Nanobody mutations against the protease Prp

Target, the ribosomal processing cysteine protease Prp from Bacillota: MISVAITKRNNQYYSILFDGHAGYDDAGYDIVCSAVSVLVLNTINSIEKFTDDAMTTEFVEEDGHIFTTFPESLSEKSQVLLDAMLLGLEEIQKQYGDEYISLLYKEV

Starting nanobody, numbered sequentially along the chain: QVQLVESGGGLVRTGGSLRLSCAASGSTSDILSYKWYRQAPGLQREWIATIYLYGPPDYASSVEGRFTGSRENEETVYLYLNNLEPEDTAVYYCEVITFEEGKRYWGQGTQVTVSS

Structure prediction before any mutation:
Amino acid sequence: MISVAITKRNNQYYSILFDGHAGYDDAGYDIVCSAVSVLVLNTINSIEKFTDDAMTTEFVEEDGHIFTTFPESLSEKSQVLLDAMLLGLEEIQKQYGDEYISLLYKEV
Amino acid sequence: QVQLVESGGGLVRTGGSLRLSCAASGSTSDILSYKWYRQAPGLQREWIATIYLYGPPDYASSVEGRFTGSRENEETVYLYLNNLEPEDTAVYYCEVITFEEGKRYWGQGTQVTVSS
Repeated sequence: MISVAITKRNNQYYSILFDGHAGYDDAGYDIVCSAVSVLVLNTINSIEKFTDDAMTTEFVEEDGHIFTTFPESLSEKSQVLLDAMLLGLEEIQKQYGDEYISLLYKEV
Repeated sequence: QVQLVESGGGLVRTGGSLRLSCAASGSTSDILSYKWYRQAPGLQREWIATIYLYGPPDYASSVEGRFTGSRENEETVYLYLNNLEPEDTAVYYCEVITFEEGKRYWGQGTQVTVSS
């Protein structure tokens, strides 16, 4: 199962955790993992490319682990990009089910 | 902060069984999942199981059907190792990831040695 944990602070995106397990040999898992990875990475890259917003990303390739934080206020561009990412993740969960992807939300 | 202690390793003959434990302390309510890894001498670390807050565990194909993970409570998980083979000889590690900081915590590991 792919885990995506999203935290907010004062109604603003604060962090995104993507966590999977490398070496899980399941075709359905591989499909969902690829789709989720592309959404998360494209969003991170788009924020970096199209905004000046502060963002820090820790990336551990061997474990399928991405942790991104937003220490400061986000521009409207970043807010829309993150909302679009979340919309796509929710659609993947609806299509493939909770056994492949878990979305967790927490106010911090 | 989360601190992890693995235990239950030892020497066992082929076909034997062991129960590994991972005990967590500190800020344990923030734990996303427990993962089990192993590392044999001269090999890369291998993911073997993930135990979630709820729902069934995931297993690597190399151990599926032989190993069973369970969550005793929020602070303790087990890995039952059955039908052990010499190729299962490794140091077994427990890992947790926390929601809030996305930090990864590891135990010191527990040695499992399977003799023929």

All structures and binding effects described here were computed, and none was measured.

Trial 1. Tyr52Phe + Phe99Arg + Arg104Leu was applied to the starting nanobody. Tyr52 in CDR2 had hydrogen-bonded to the target's Met1 backbone and His21. In CDR3, Phe99 had rested on target Ala5, Leu104 and Lys106, and Arg104 had formed a salt bridge with target Asp63. The calculation strongly disfavored the variant. It gave no reliable pose, and the lost hydroxyl, the charge on a largely nonpolar patch and the lost salt bridge were all possible causes.

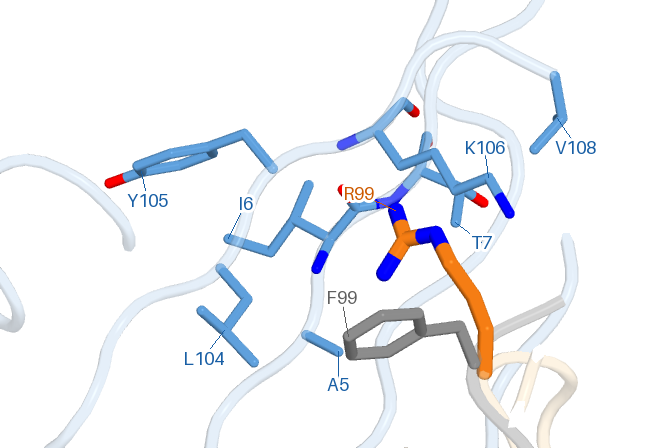
Phe99Arg, overlaid on the earlier pose, near target Ala5, Leu104 and Lys106, with the old side chain gray, the new one orange and the target's residues blue. These views use one predicted model apiece and draw its polar contacts as dashes; a bond that most other predictions lack is treated as absent in the text.

Trial 2. Tyr52Pro alone replaced the tyrosine that lay against target Met1 and supplied two hydrogen bonds. It ranked far lower than the start. Proline still touched Met1 but made neither bond, and the nanobody's Trp47 and Thr50 lost contacts with target Tyr24 and His21, respectively. The site probably needed tyrosine's reach and hydroxyl, though proline may also have distorted CDR2.

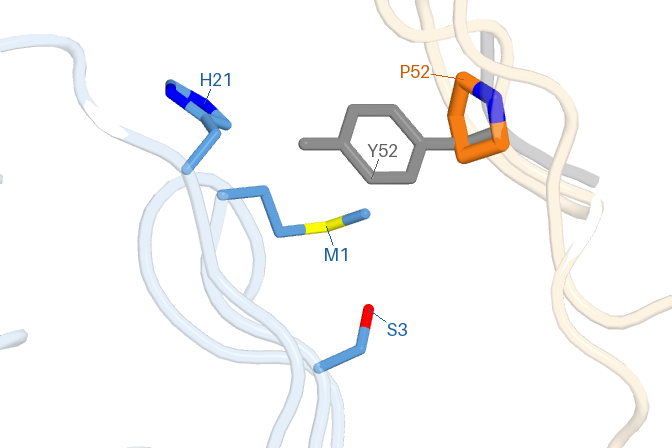
Tyr52Pro with target Met1, Ser3 and His21.

Trial 3. Ile97Leu + Phe99Ile + Glu100Thr altered CDR3, where Ile97 had contacted target Leu17 and Asp19, Phe99 had covered Ala5, Leu104 and Lys106, and Glu100 had met Val108. The variant ranked better and became the running best. Leu97 kept both partners, Ile99 kept Ala5 and Leu104, and Thr100 only grazed the target. Arg104 gained a salt bridge with target Asp19, while Thr50 and Asp58 lost contacts with target His21. The aliphatic pair may have fitted the target's strands better, but no single mutation could be credited.

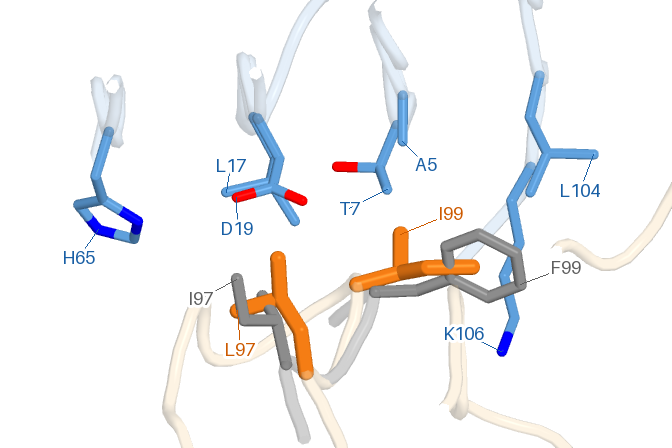
Phe99Ile and Ile97Leu with target Ala5, Leu17, Asp19 and Leu104.

Trial 4. Asp30Val + Lys35Tyr + Tyr52Val replaced two CDR1 residues that formed salt bridges, Asp30 with target Lys106 and Lys35 with target Asp19, along with the tyrosine at target Met1 and His21. The set was predicted to destabilize the complex severely. No dependable pose emerged, plausibly because so many polar anchors went at once.

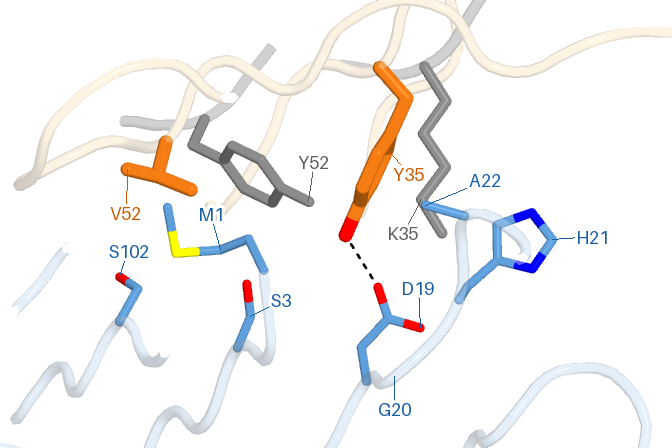
Tyr52Val and Lys35Tyr with target Met1, Asp19 and His21.

Trial 5. In Ser29Thr + Asp30Glu + Asp58Arg, the first two positions had faced target Lys106, Ser29 loosely and Asp30 through its salt bridge. Asp58 in CDR2 had hydrogen-bonded to the target's Met1 backbone and Tyr24. This combination ranked worse than the running best. Glu30 preserved the salt bridge and the Thr29 backbone bonded to Lys106, but Arg58 only skimmed the surface. Losing the short aspartate's bonds seemed the likeliest cost.

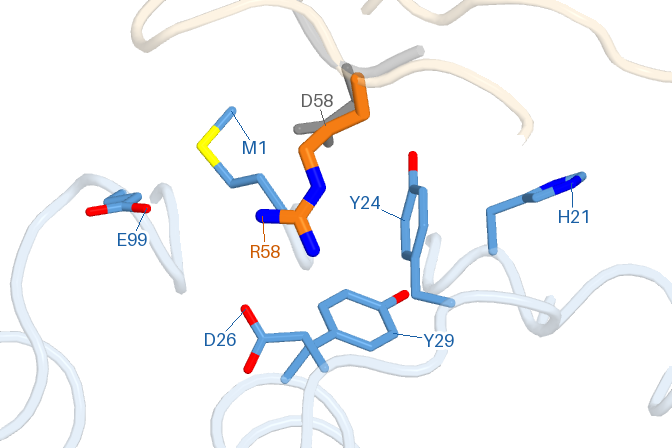
Asp58Arg with target Met1, Tyr24, Asp26 and Tyr29.

Trial 6. Ser29Phe + Asp58Asn + Arg104Gly changed the serine near target Lys106, the aspartate bonded to Met1 and Tyr24, and the arginine paired with Asp19. A large reduction in affinity was expected. The variant could not be placed with confidence, leaving added bulk and the two lost charges as unresolved explanations.

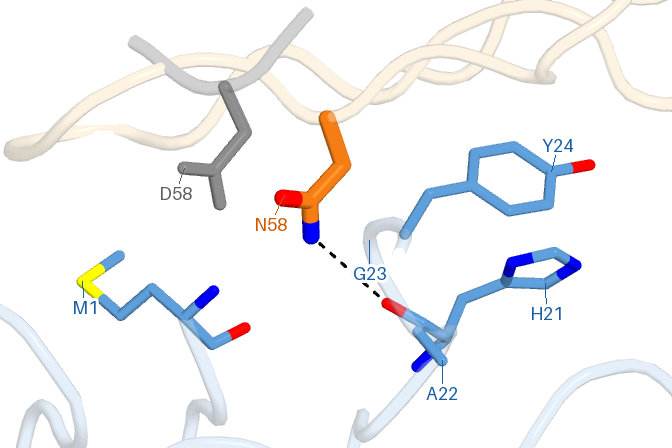
Asp58Asn with target Met1, His21 and Tyr24.

Trial 7. Lys35Glu + Tyr52Asp + Asp58Asn replaced the lysine paired with target Asp19 and both residues bonded to the target's Met1 backbone. It ranked far worse. Glu35 put a negative charge beside Asp19. Asp52 hydrogen-bonded to target Ser3 and Asn58 to Tyr24, but neither held the Met1 backbone. Repulsion and the lost bonds probably both contributed.

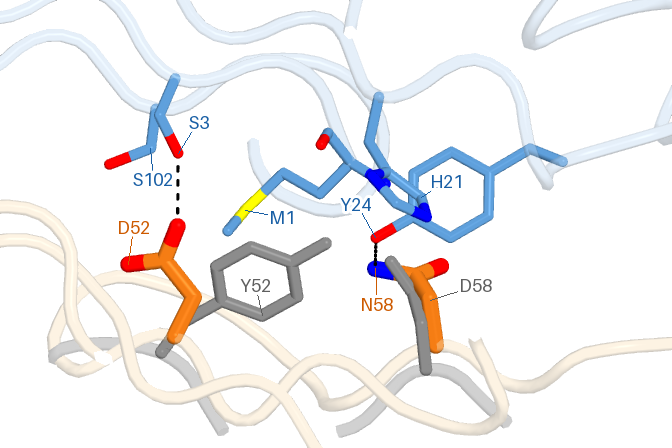
Asp58Asn and Tyr52Asp with target Met1, Ser3, His21 and Tyr24.

Trial 8. Leu53Phe enlarged a CDR2 residue that had leaned on target Leu104. The ranking was essentially unchanged, and leucine was retained. Phenylalanine made no consistent target contact, suggesting that the original one had mattered little.

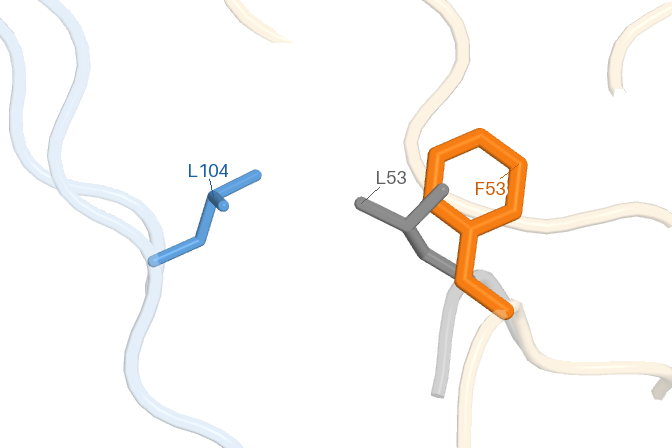
Leu53Phe with target Leu104.

Trial 9. Gly102Asp added a side chain in CDR3 where glycine had brushed target Leu17, Glu58, His65 and Phe67. This was heavily disfavored by the calculation. With no trustworthy pose, the cause could only be inferred: there may have been no room for a side chain, or the loop may have needed glycine's flexibility.

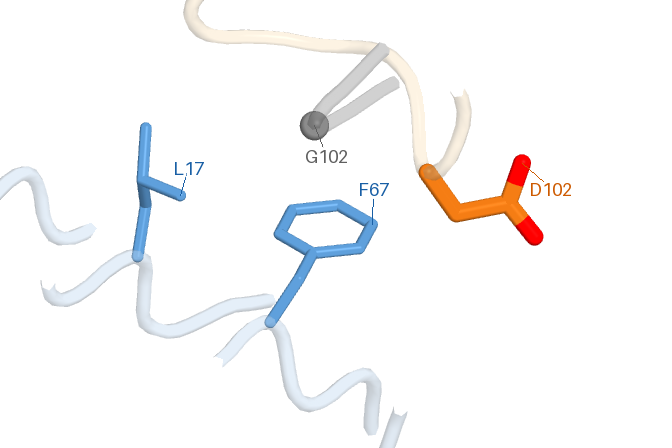
Gly102Asp with target Leu17 and Phe67.

Trial 10. Lys35Ile changed only the lysine that formed a salt bridge with target Asp19. The mutation was predicted to destabilize the complex. Isoleucine had no lasting target contact, and a backbone hydrogen bond gained between Gly102 and target His65 did not compensate. Asp19 apparently favored a positive partner from CDR1.

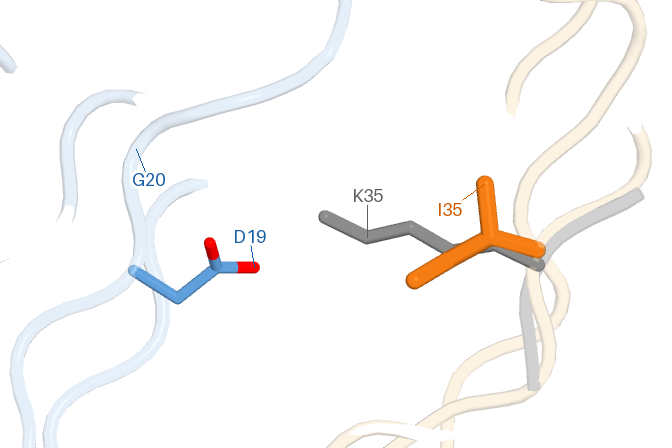
Lys35Ile with target Asp19 and Gly20.

Trial 11. Thr100Asn exchanged a residue in light contact with target Tyr14, Phe67, Lys106 and Val108. It ranked lower than the running best. Asparagine's contacts were similarly faint and did not explain the drop.

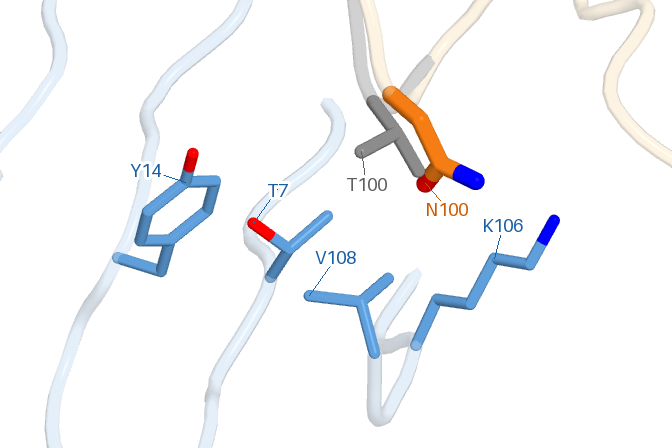
Thr100Asn with target Thr7, Tyr14, Lys106 and Val108.

Trial 12. Before Asp58Glu + Thr98Ile + Arg104Ile, Asp58 had bonded to target Met1 and Tyr24, Thr98 had just reached Leu17, and Arg104 had paired with Asp19. The variant was expected to reduce affinity. Glu58 kept the Met1 bond but lost Tyr24, and Ile98 remained marginal. Ile104 lay against target Asp63 and His65 with no charge to offer, while the nanobody's Glu95 sat unfavorably near Asp63. The lost polar contacts were plausible causes, though none was isolated.

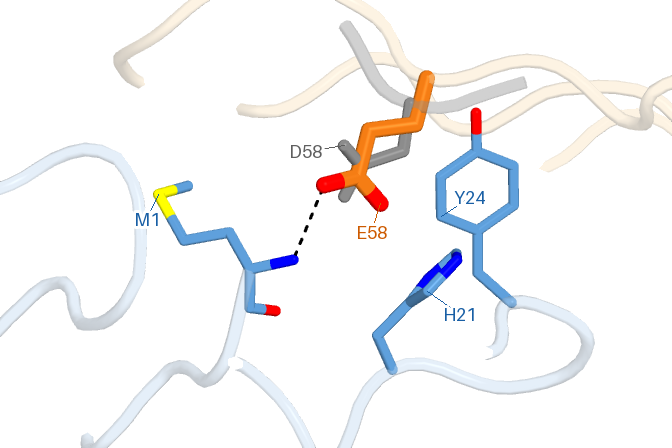
Asp58Glu with target Met1, His21 and Tyr24.

Trial 13. Tyr54Glu replaced a CDR2 ring that had made only glancing contact with target Met1. The calculation favored it, and it joined the running best. Glutamate had no regular target partner, so contacts did not account for the gain. A charged residue may simply have suited an exposed position.

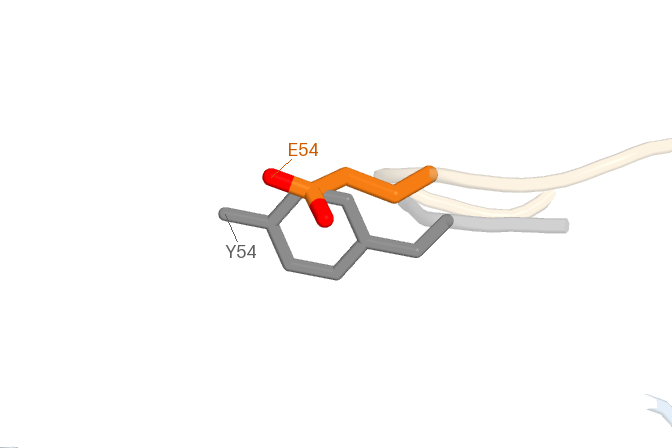
Tyr54Glu, with no target residue close enough to be drawn.

Trial 14. Leu97Trp put a large ring where leucine had fitted against target Leu17 and Asp19. The variant ranked worse. Tryptophan lay instead against target Val60 and His65, hydrogen-bonding to the latter. Arg104 switched from target Asp19 to Asp63, and Glu95 also approached Asp63. The ring was probably too large for the spot that leucine and isoleucine had both occupied.

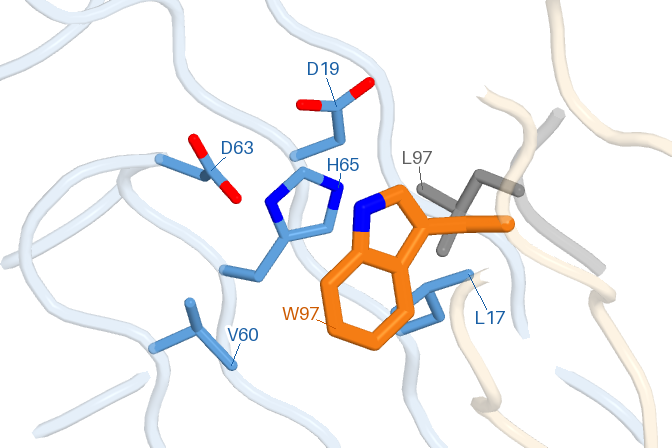
Leu97Trp with target Leu17, Asp19, Val60 and His65.

Trial 15. Gly102Pro replaced the glycine whose backbone, in the current running best, hydrogen-bonded to target His65. Marked destabilization of the complex was predicted. Proline contacted target Leu17 and Phe67, but the bond was gone. Together with Gly102Asp, this suggested a need for glycine's small size or backbone freedom.

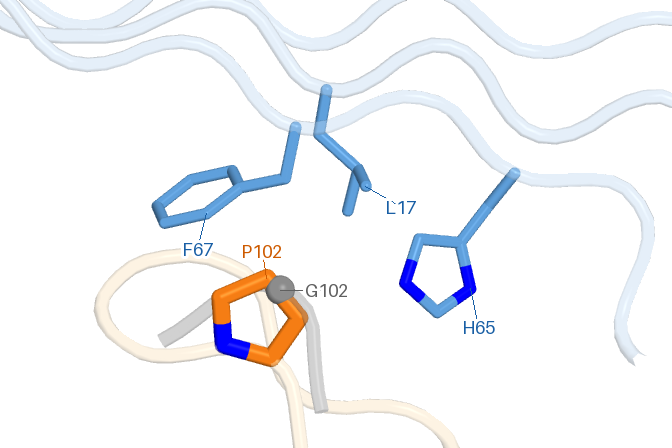
Gly102Pro with target Leu17, His65 and Phe67.

Trial 16. Ser33His + Lys35His + Ile99Asn changed a serine at the edge of target Asp19, the lysine paired with that aspartate, and the isoleucine on target Ala5 and Leu104. It ranked much lower. His33 hydrogen-bonded to target Ser3 and His35 to Asp19, but both Lys35's and Arg104's salt bridges with Asp19 disappeared, and Asn99 made only loose contacts. The new bonds probably could not replace charge pairing and nonpolar packing.

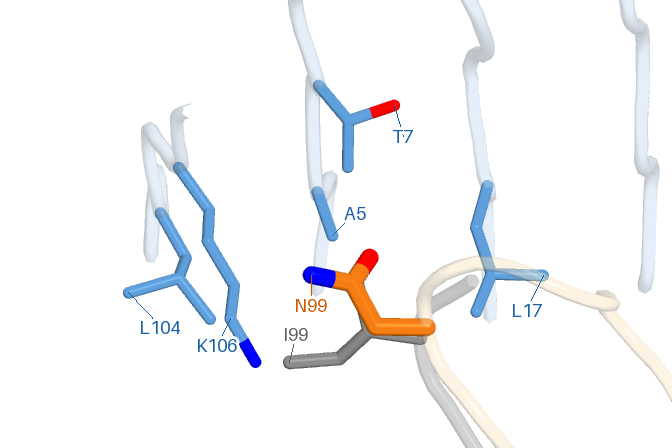
Ile99Asn with target Ala5, Thr7, Leu104 and Lys106.

Trial 17. Asp30Gln + Lys35Glu + Arg104Asn replaced the partner of target Lys106 and both partners of target Asp19. Affinity was expected to fall sharply. No credible pose was found, consistent with losing these salt bridges and placing an acid near Asp19.

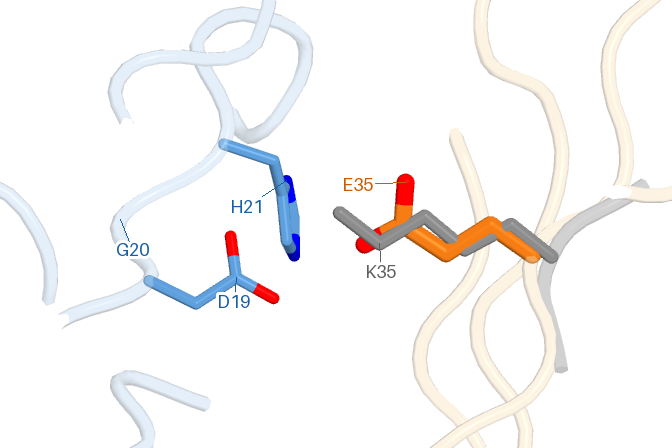
Lys35Glu with target Asp19, Gly20 and His21.

Trial 18. Ser33Arg lengthened the CDR1 residue that had scarcely reached target Asp19. It was predicted to stabilize the complex and was kept. Arg33 took over the Asp19 salt bridge from Lys35, and Arg104 gained one with target Asp63. The benefit may have come from giving each aspartate its own arginine.

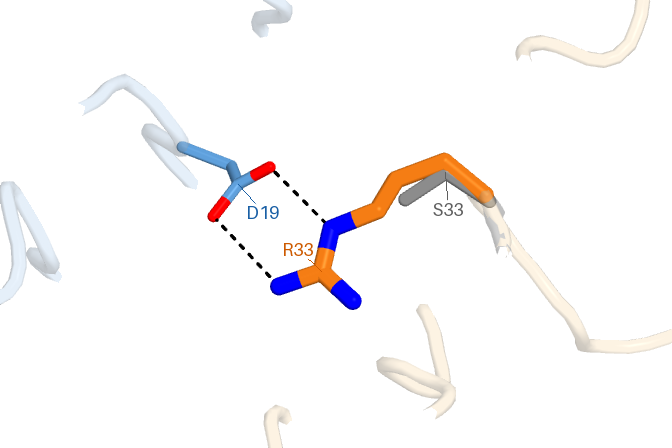
Ser33Arg with target Asp19.

The overall best design carried Ser33Arg + Tyr54Glu + Ile97Leu + Phe99Ile + Glu100Thr, ranked far higher than the start, and had a confidently predicted interface.

Final nanobody: QVQLVESGGGLVRTGGSLRLSCAASGSTSDILRYKWYRQAPGLQREWIATIYLEGPPDYASSVEGRFTGSRENEETVYLYLNNLEPEDTAVYYCEVLTITEGKRYWGQGTQVTVSS

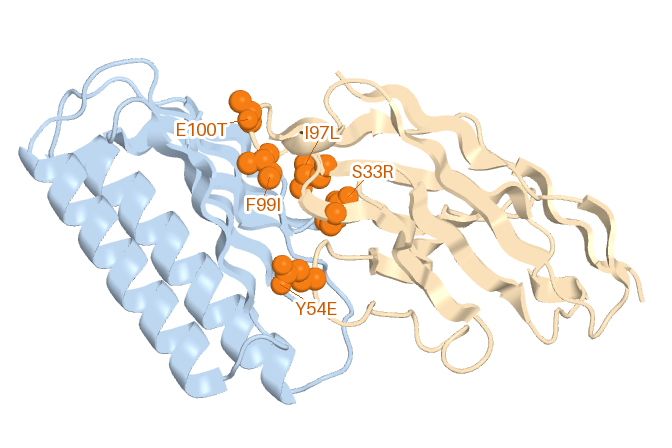
The final complex, with the target pale blue, the nanobody pale orange and the side chains that differ from the start as orange spheres.

Overall, the predictions favored charge pairing around a compact nonpolar patch. Target Asp19 was best served by a positive CDR1 residue, finally Arg33, while the nanobody's Arg104 paired with target Asp63 and its Asp30 with target Lys106. Medium aliphatic side chains suited the target's strands, with Leu97 on Leu17 and Ile99 on Ala5 and Leu104, supported by the nanobody's Leu32 on Ser3 and Leu17. At the target's N-terminus, Tyr52 and Asp58 hydrogen-bonded to the Met1 backbone. Asp58 also held target Tyr24, and framework Trp47 rested on target His21. The case for Asp30, Asp58 and Arg104 was less direct, since they were only mutated in combinations.

Away from these anchors, the calculation preferred glutamate to tyrosine at nanobody position 54 and threonine to asparagine at 100. It argued against replacing Tyr52 or Gly102, putting a bulky ring at 97, and leaving target Asp19 facing an acid or without a positive CDR1 partner. Polar residues at 99 also appeared only in poorly ranked combinations.